Mutating a nanobody against ribosomal protein bS20

The target was small ribosomal subunit protein bS20 from the Terrabacteria group.

Target sequence: MTSKKSAQKAARVSQRKAQRNKSIHSSVKTAVTKARKLILQNDLDAAQEAVKQAVKALDKAAQKGVIHPNNAARRKSRLMKRLNQTLAASQRQEE

Starting nanobody, numbered sequentially rather than by an antibody scheme: QGQLVESGGGLVQPGGSLRLSCADAGDGFSSYVMAWYRQAPGKERELVARIIVLDRTSYADFVKGRFTISRDNAKSTLYLQMNSLKPEDTAMYYCARIKMSRTVRRYWGQGTRVTVSA

Modelled complex:
């Protein structure tokens, strides 16, 4: 084992981890944005599925250490609160 | 989409407890919104508790922490645990599946009777 080969292997591993982390961040952003958009459009059955997928993405990102668990918990809580408020308002209008 | 069948009602003394069950015989848990409603004689049907995606729950103000809605998706069953029952809780209790796409549609069970009396 040489120190140059060890340094080159460490650089490749670090670059691969950074690319994975960027991909996880992008996936979270996409899932959360889709869920928020469907809530705003009042497509509430589809919004519930999208919220489920956003929560799954946030949990995965926290488990992989890409985002802090407290950040994930806050974003999930805010997303679920928005969904529940919109659902309640929609039921009130129909009632 | 299938038949909703409630059970677990009965006669209970004030302060007592009951657990209501609602079996969904069809594949109705494709809807994320389910609820318990109640109707006392001569009154309008009113929301008691609602459960939505990821089992987030909400309750009518009169519940005041006495009731708990939950579900078991593996058994396609919705539950209402009712504690500290009062005579004013006497009513027919209905399970509902709620579809919320273009309009709000409610699919009802036949109900289970709860009587709270000394």
């Amino acid at each position: 084992m040489t120190s140059k080969k060890s340094a080159q292997k460490a650089a490749r591993v670090s670059q691969r981890k950074a690319q994975r982390n960027k991909s996880i961040h992008s996936s979270v952003k996409t899932a959360v944005t889709k869920a928020r958009k469907l809530i705003l459009q009042n497509d509430l059955d589809a919004a519930q599925e999208a919220v489920k997928q956003a929560v799954k993405a946030l949990d995965k990102a926290a488990q992989k250490g890409v985002i802090h668990p407290n950040n994930a918990a806050r974003r999930k809580s805010r997303l679920m609160k928005r969904l529940n408020q919109t659902l309640a308002a929609s039921q009130r209008q129909e009632e | 989409q299938g038949q909703l069948v409630e059970s677990g009602g009965g006669l209970v003394q004030p302060g007592g407890s009951l657990r209501l069950s609602c079996a969904d015989a069809g594949d109705g848990f494709s809807s994320y919104v389910m609820a318990w409603y109640r109707q006392a004689p001569g009154k309008e049907r009113e929301l008691v508790a609602r459960i939505i995606v990821l089992d987030r729950t909400s309750y009518a103000d009169f519940v005041k922490g006495r009731f708990t809605i939950s579900r078991d998706n593996a058994k396609s069953t919705l539950y209402l645990q009712m504690n500290s029952l009062k005579p004013e809780d006497t009513a027919m209790y209905y399970c509902a599946r709620i579809k919320m796409s273009r309009t709000v549609r409610r699919y009802w069970g036949q109900g289970t009777r709860v009587t709270v009396s000394a």

All structures and binding outcomes here came from computed models of the complex, not from measurements.

The first candidate carried I52A in CDR2, and its predicted binding outcome, with the starting nanobody as the template, was a large loss. I52 had rested against L83, N84 and L87 on a target helix, whereas the alanine variant could not be placed on the target with confidence. Shortening the side chain probably removed hydrophobic packing against those leucines.

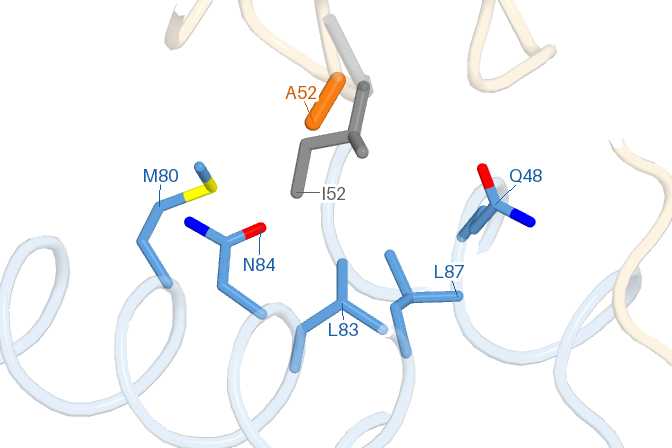
I52A near target M80, L83, N84 and L87, with the old side chain in gray, the new one in orange and target residues in blue. The close-ups each come from a single predicted structure, whose polar contacts are dashed; the text goes by what most predictions agree on, which may be fewer bonds.

R56Y in CDR2 and V104N in CDR3, placed together in the template, seemed inconsequential for predicted binding. Y56 kept the arginine's contact with target M80 and added N84, while N104 traded the valine's packing against target E94 for a hydrogen bond to S90. Elsewhere, binder Y32 lost its hold on target Q48 and E49. The gains and losses may have cancelled, and neither mutation was kept.

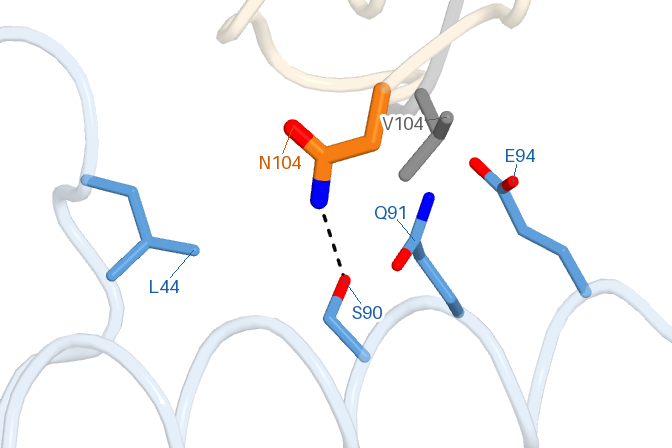
V104N beside target L44, S90, Q91 and E94.

The R106Y variant was predicted to engage the target more strongly than the template did. This CDR3 arginine had only grazed target Q91 and E95, but the tyrosine hydrogen-bonded to Q91, and binder V104 gained packing against target S90. A stiff ring may have presented a polar group to the glutamine more steadily than a flexible arginine could. This candidate became the template.

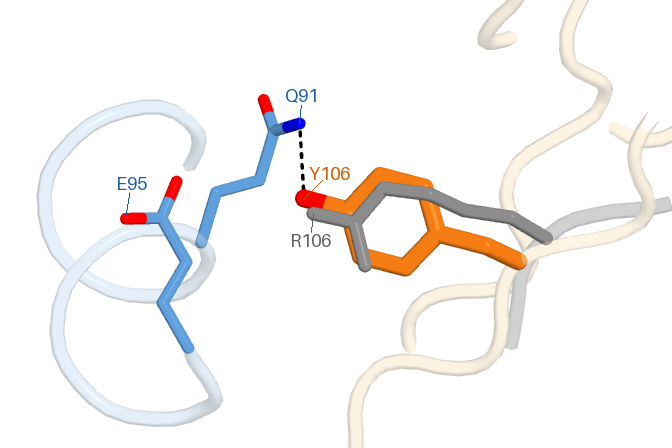
R106Y beside target Q91 and E95.

V104I likely made the nanobody neither tighter nor looser than the template, going by the models. The valine lay against target S90 and E94, and isoleucine's extra carbon extended that contact to Q91. A little more packing on such polar residues apparently counted for little, so the valine stayed.

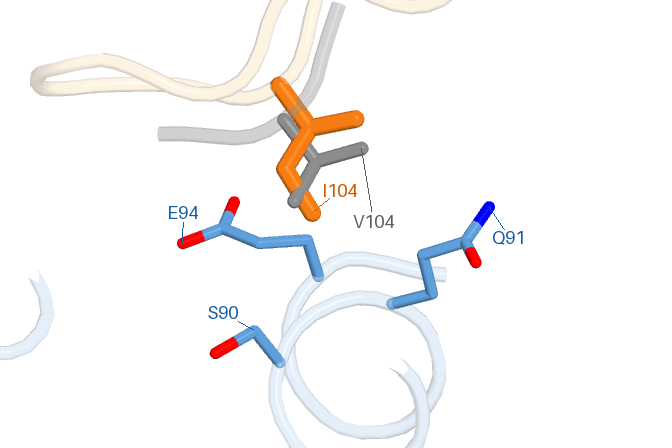
V104I with target S90, Q91 and E94.

For L54F in CDR2, the computed outcome relative to the template was a large loss. The leucine had sat against K52 and V55 on a target helix, and the phenylalanine variant had no reliable binding arrangement. Both side chains are hydrophobic, so the trouble was plausibly shape, with a broad, flat ring fitting less well than leucine's forked tip.

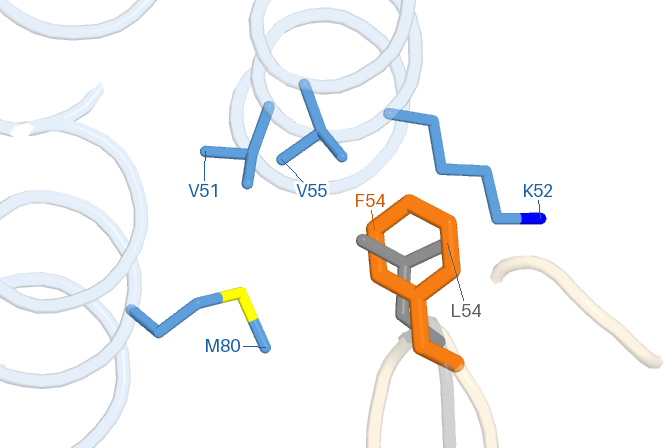
L54F among target V51, K52, V55 and M80.

Putting V53N in CDR2 and M100Q in CDR3 into the template appeared highly unfavorable to modelled binding. V53 had contacted target Q48 and M80, with a backbone hydrogen bond to Q48. M100 had nestled against target L44, L87, S90 and Q91 while pairing its backbone with those of L44 and D45. With both replaced, no convincing complex emerged. Polar amides are costly to bury against hydrophobic neighbors, which could explain the result, though the blame could not be divided between them.

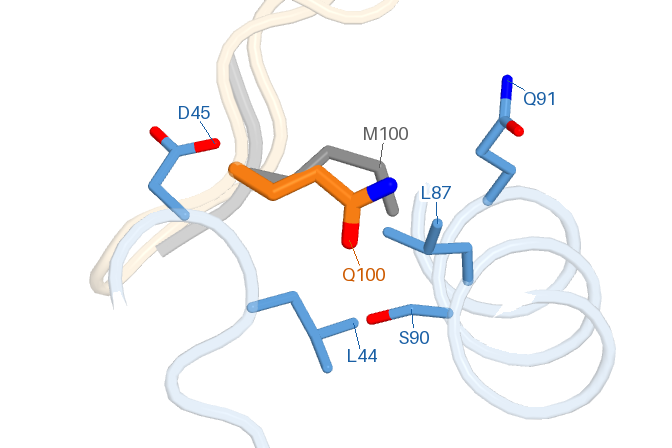
M100Q, overlaid on the template's pose, with target L44, D45, L87, S90 and Q91.

The S58N variant was predicted to engage the target far less strongly than the template did. This CDR2 serine had only marginal contact with target N84, yet the asparagine variant could not be confidently positioned. The contacts did not explain so large an effect, although there may have been too little room for a bigger side chain.

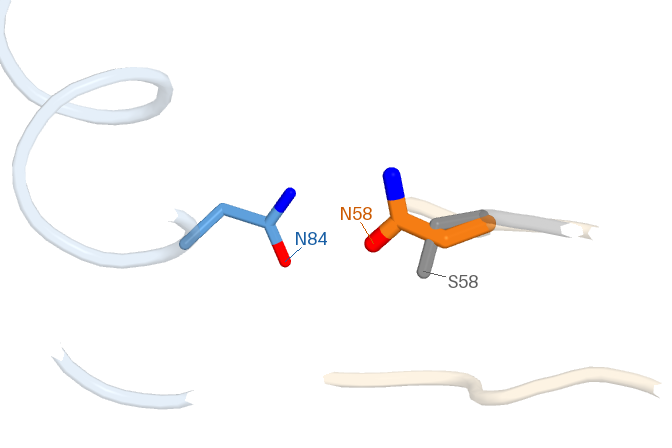
S58N next to target N84.

V33T in CDR1 was expected to make the nanobody a tighter binder than the template. The valine had merely brushed target Q48 and L87, while the threonine hydrogen-bonded to Q48. Binder R50 also picked up packing against target A88. Threonine has nearly the shape of valine, so it probably supplied a hydroxyl for the glutamine without disturbing the fit. V33T joined R106Y in the template.

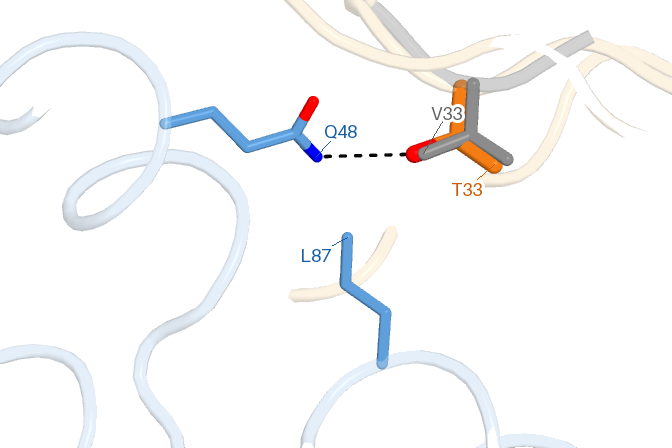
V33T with target Q48 and L87.

Against that template, the predicted outcome for R50V in CDR2 was a loss. The arginine had hydrogen-bonded to target N84 and Q91 and lain against A88, whereas the valine scarcely reached Q91. The hydrogen bond from binder framework residue Y37 to target Q91 also disappeared, as did the contact of binder I52 with target N84. A short, nonpolar side chain seemed unable to support this polar network.

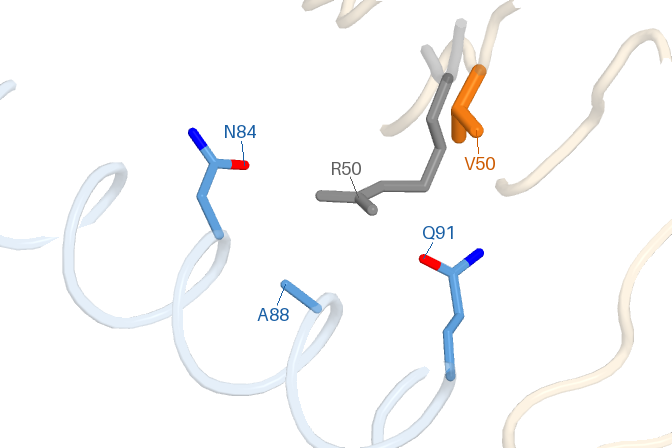
R50V facing target N84, A88 and Q91.

T33A, when placed in the template, seemed strongly unfavorable to predicted binding. It removed the hydroxyl that had bonded to target Q48, and the models no longer settled on a trustworthy complex. That bond was unlikely to be the whole story, because the original valine had managed without it. The branched shape shared by valine and threonine probably mattered too, perhaps by filling space or supporting the loop.

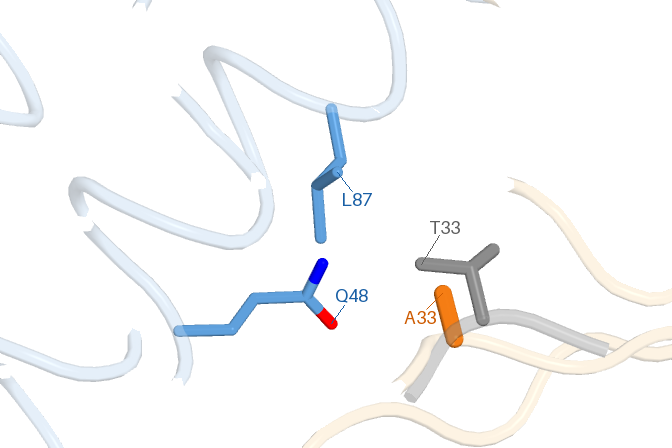
T33A with target Q48 and L87.

The variant combining R50K and R56T engaged the target much less strongly than the template in the predictions. R50 had bonded to target N84 and Q91 and touched A88, and R56 had leaned on target M80. The double mutant's placement was too uncertain to assign contacts. Lysine keeps the charge but lacks arginine's broad hydrogen-bonding head, and threonine has much less reach, so either mutation or both could have been responsible.

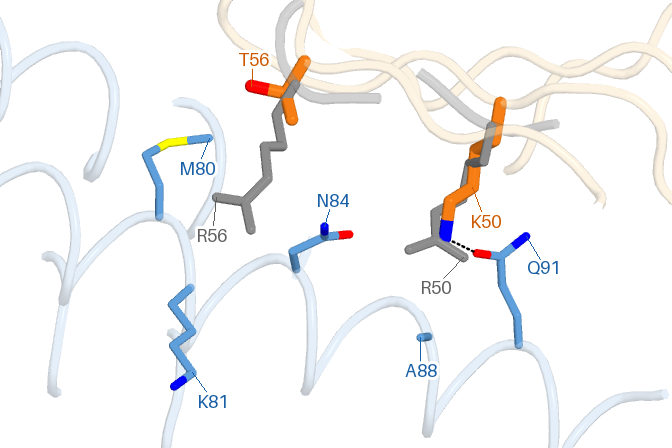
R50K and R56T near target M80, K81, N84, A88 and Q91.

R56N together with V104I likely made the nanobody tighter than the template, according to the models. N56 preserved the arginine's packing against target M80 and added a hydrogen bond to N84, an amide meeting an amide. I104 kept the valine's contacts with target S90 and E94 and added Q91. Since V104I alone had made no clear difference earlier, R56N was the likelier source of the gain, but it was never tried by itself. Both mutations entered the template.

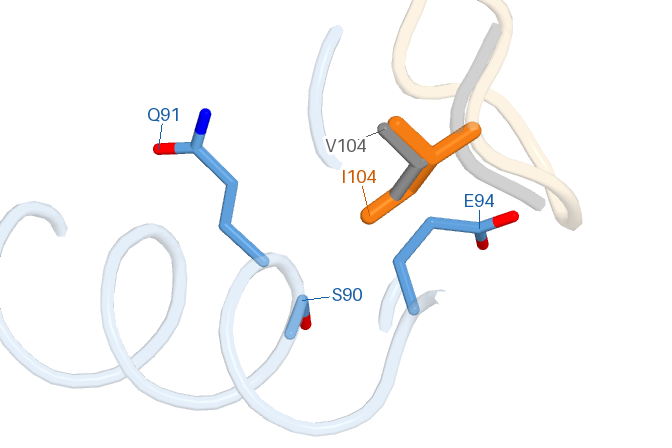
V104I, from the candidate that also carried R56N, beside target S90, Q91 and E94.

The modelled outcome for L54I, compared with the updated template, was a large loss. Leucine had still been packed against target K52 and V55, and its isomer gave no dependable placement. Isoleucine has the same size and similar hydrophobicity but branches closer to the backbone, which suggested that this position was sensitive to exact shape.

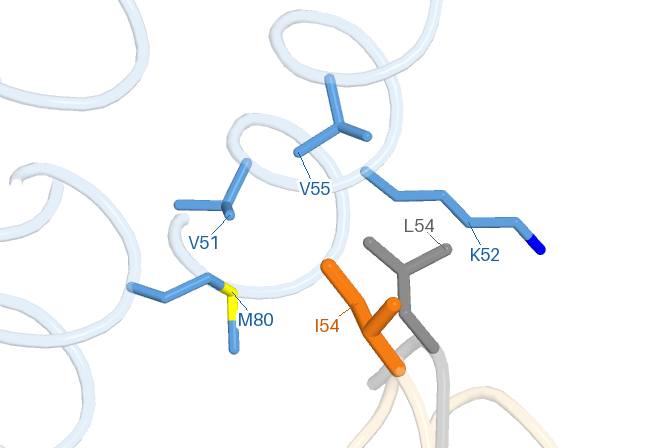
L54I among target V51, K52, V55 and M80.

Introducing S30I into CDR1 of the template appeared unfavorable to computed binding. Neither the serine nor the isoleucine made a persistent contact with the target, so the contacts offered no explanation. An indirect effect on the loop's conformation was possible.

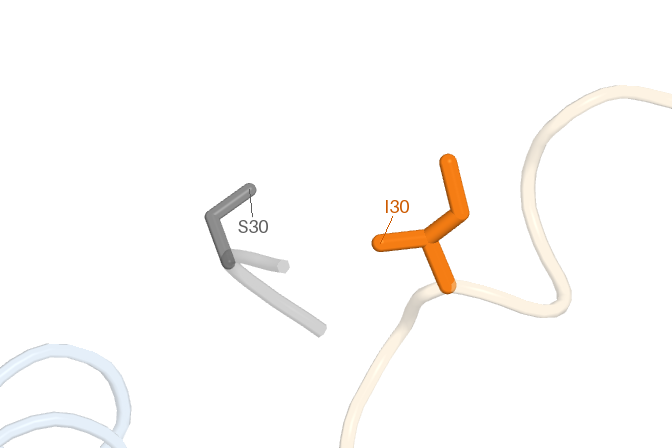
S30I, with the template overlaid on the variant's pose and no target residue close enough to draw.

The candidate with V53A and L54Y was predicted to engage the target far more weakly than the template. V53 had packed against target Q48, K52 and M80, with its backbone bond to Q48, and L54 had covered target K52 and V55. No well-defined complex was found for the pair. Shrinking one side chain while enlarging its neighbor may have spoiled the fit of CDR2, but their separate effects were unknown.

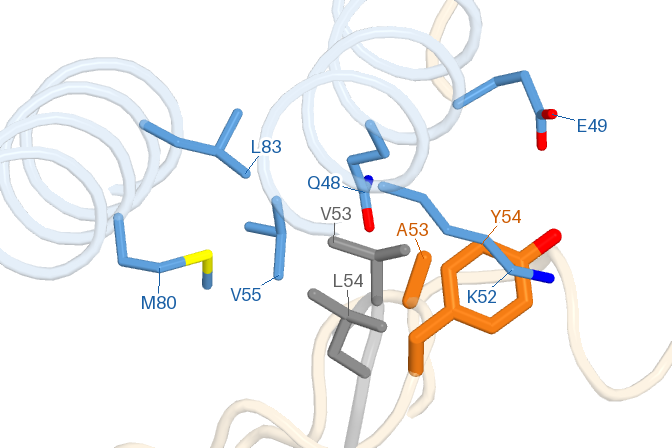
V53A and L54Y, overlaid on the template's pose, near target Q48, K52, V55 and M80.

F29K in CDR1 combined with L54F was expected to give a looser binder than the template. Position 29 had no lasting target contact before or after. F54 retained the leucine's contacts with target K52 and V55 and reached M80, but binder V53 lost its packing against target K52, and binder M100 against target Q91. The ring could therefore be accommodated in this background, perhaps at the expense of packing elsewhere. The drop was milder than for L54F alone, but the template had changed since then, so F29K could not be credited.

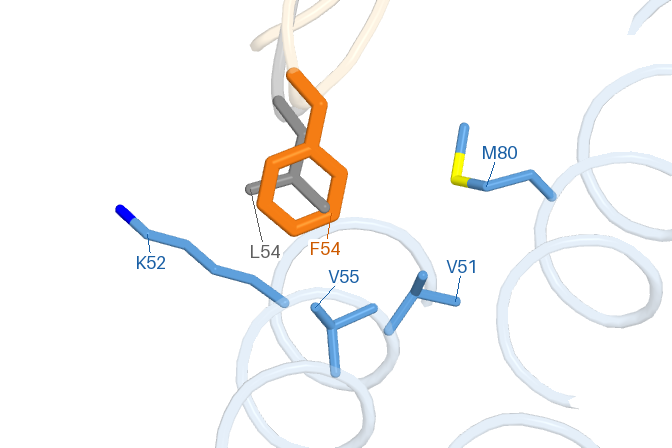
L54F, from the candidate that also carried F29K, among target V51, K52, V55 and M80.

For K99R and S101G in CDR3, the predicted outcome against the template was a wash. Either residue at position 99 only skimmed target D45, and either residue at 101 only skimmed target N42, D43 and D45. Binder I52 gained contact with target M80, to no evident benefit. These side chains seemed peripheral, and the mutations were not carried forward.

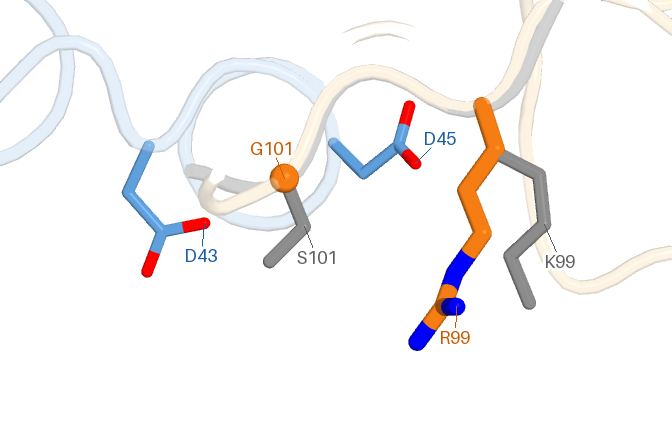
K99R and S101G near target D43 and D45.

Y32N in CDR1, placed in the template, seemed unfavorable to predicted binding. The tyrosine had lain across target Q48 and E49 and hydrogen-bonded to E49, while the asparagine made only glancing contact with Q48. Asparagine can form hydrogen bonds too, but it probably lacked the reach and the flat packing surface of the ring.

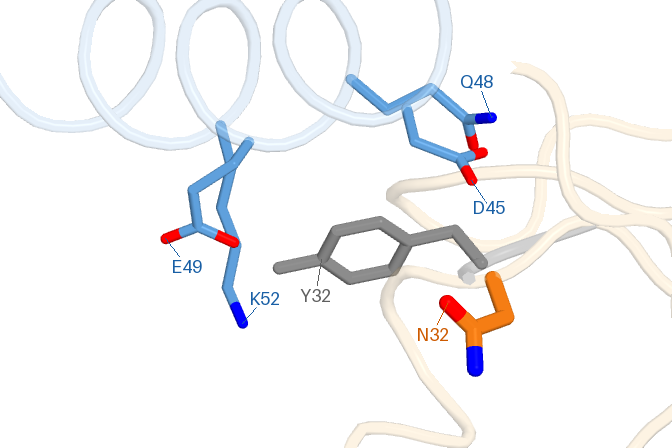
Y32N with target D45, Q48, E49 and K52.

The best design overall was the template carrying V33T, R56N, V104I and R106Y. It was predicted to bind far better than the starting nanobody, although confidence in its modelled interface was only moderate.

Final sequence: QGQLVESGGGLVQPGGSLRLSCADAGDGFSSYTMAWYRQAPGKERELVARIIVLDNTSYADFVKGRFTISRDNAKSTLYLQMNSLKPEDTAMYYCARIKMSRTIRYYWGQGTRVTVSA

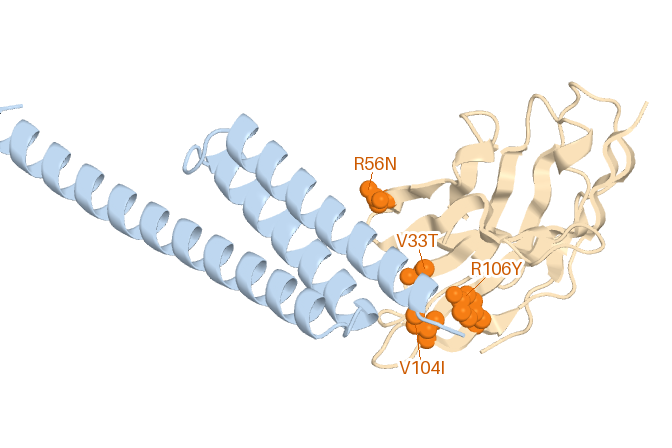
The whole final complex, with the target in pale blue, the nanobody in pale orange and the side chains that differ from the start as orange spheres.

Taken together, the predictions favored closely fitted hydrophobic side chains against the target's helices. Binder I52 sat on target L83 and L87, and binder L54 on target K52 and V55, where no replacement matched leucine. Binder V53 covered target Q48, K52 and M80, and binder M100 covered target L44, L87 and Q91. Both also made backbone hydrogen bonds, though they were only ever mutated alongside another residue.

Around that core, the models favored hydrogen-bonding partners for the target's polar residues. These were binder Y32 for target E49, a branched T33 for target Q48, a compact N56 and a small S58 for target N84, and a long R50 along with Y37 for target Q91. Tyrosine at binder position 106 was also favored, although its bond to target Q91 was not among the final model's main contacts. Binder positions 99, 101 and 104 appeared tolerant of the changes tried.

On the binder, the predictions argued against trimming positions 33 or 52 to alanine, shortening Y32 or R50, enlarging S58, changing the shape of L54, making 53 and 100 polar together, and putting isoleucine at 30. The favored changes generally kept the existing packing and added a hydrogen bond to a nearby glutamine or asparagine on the target.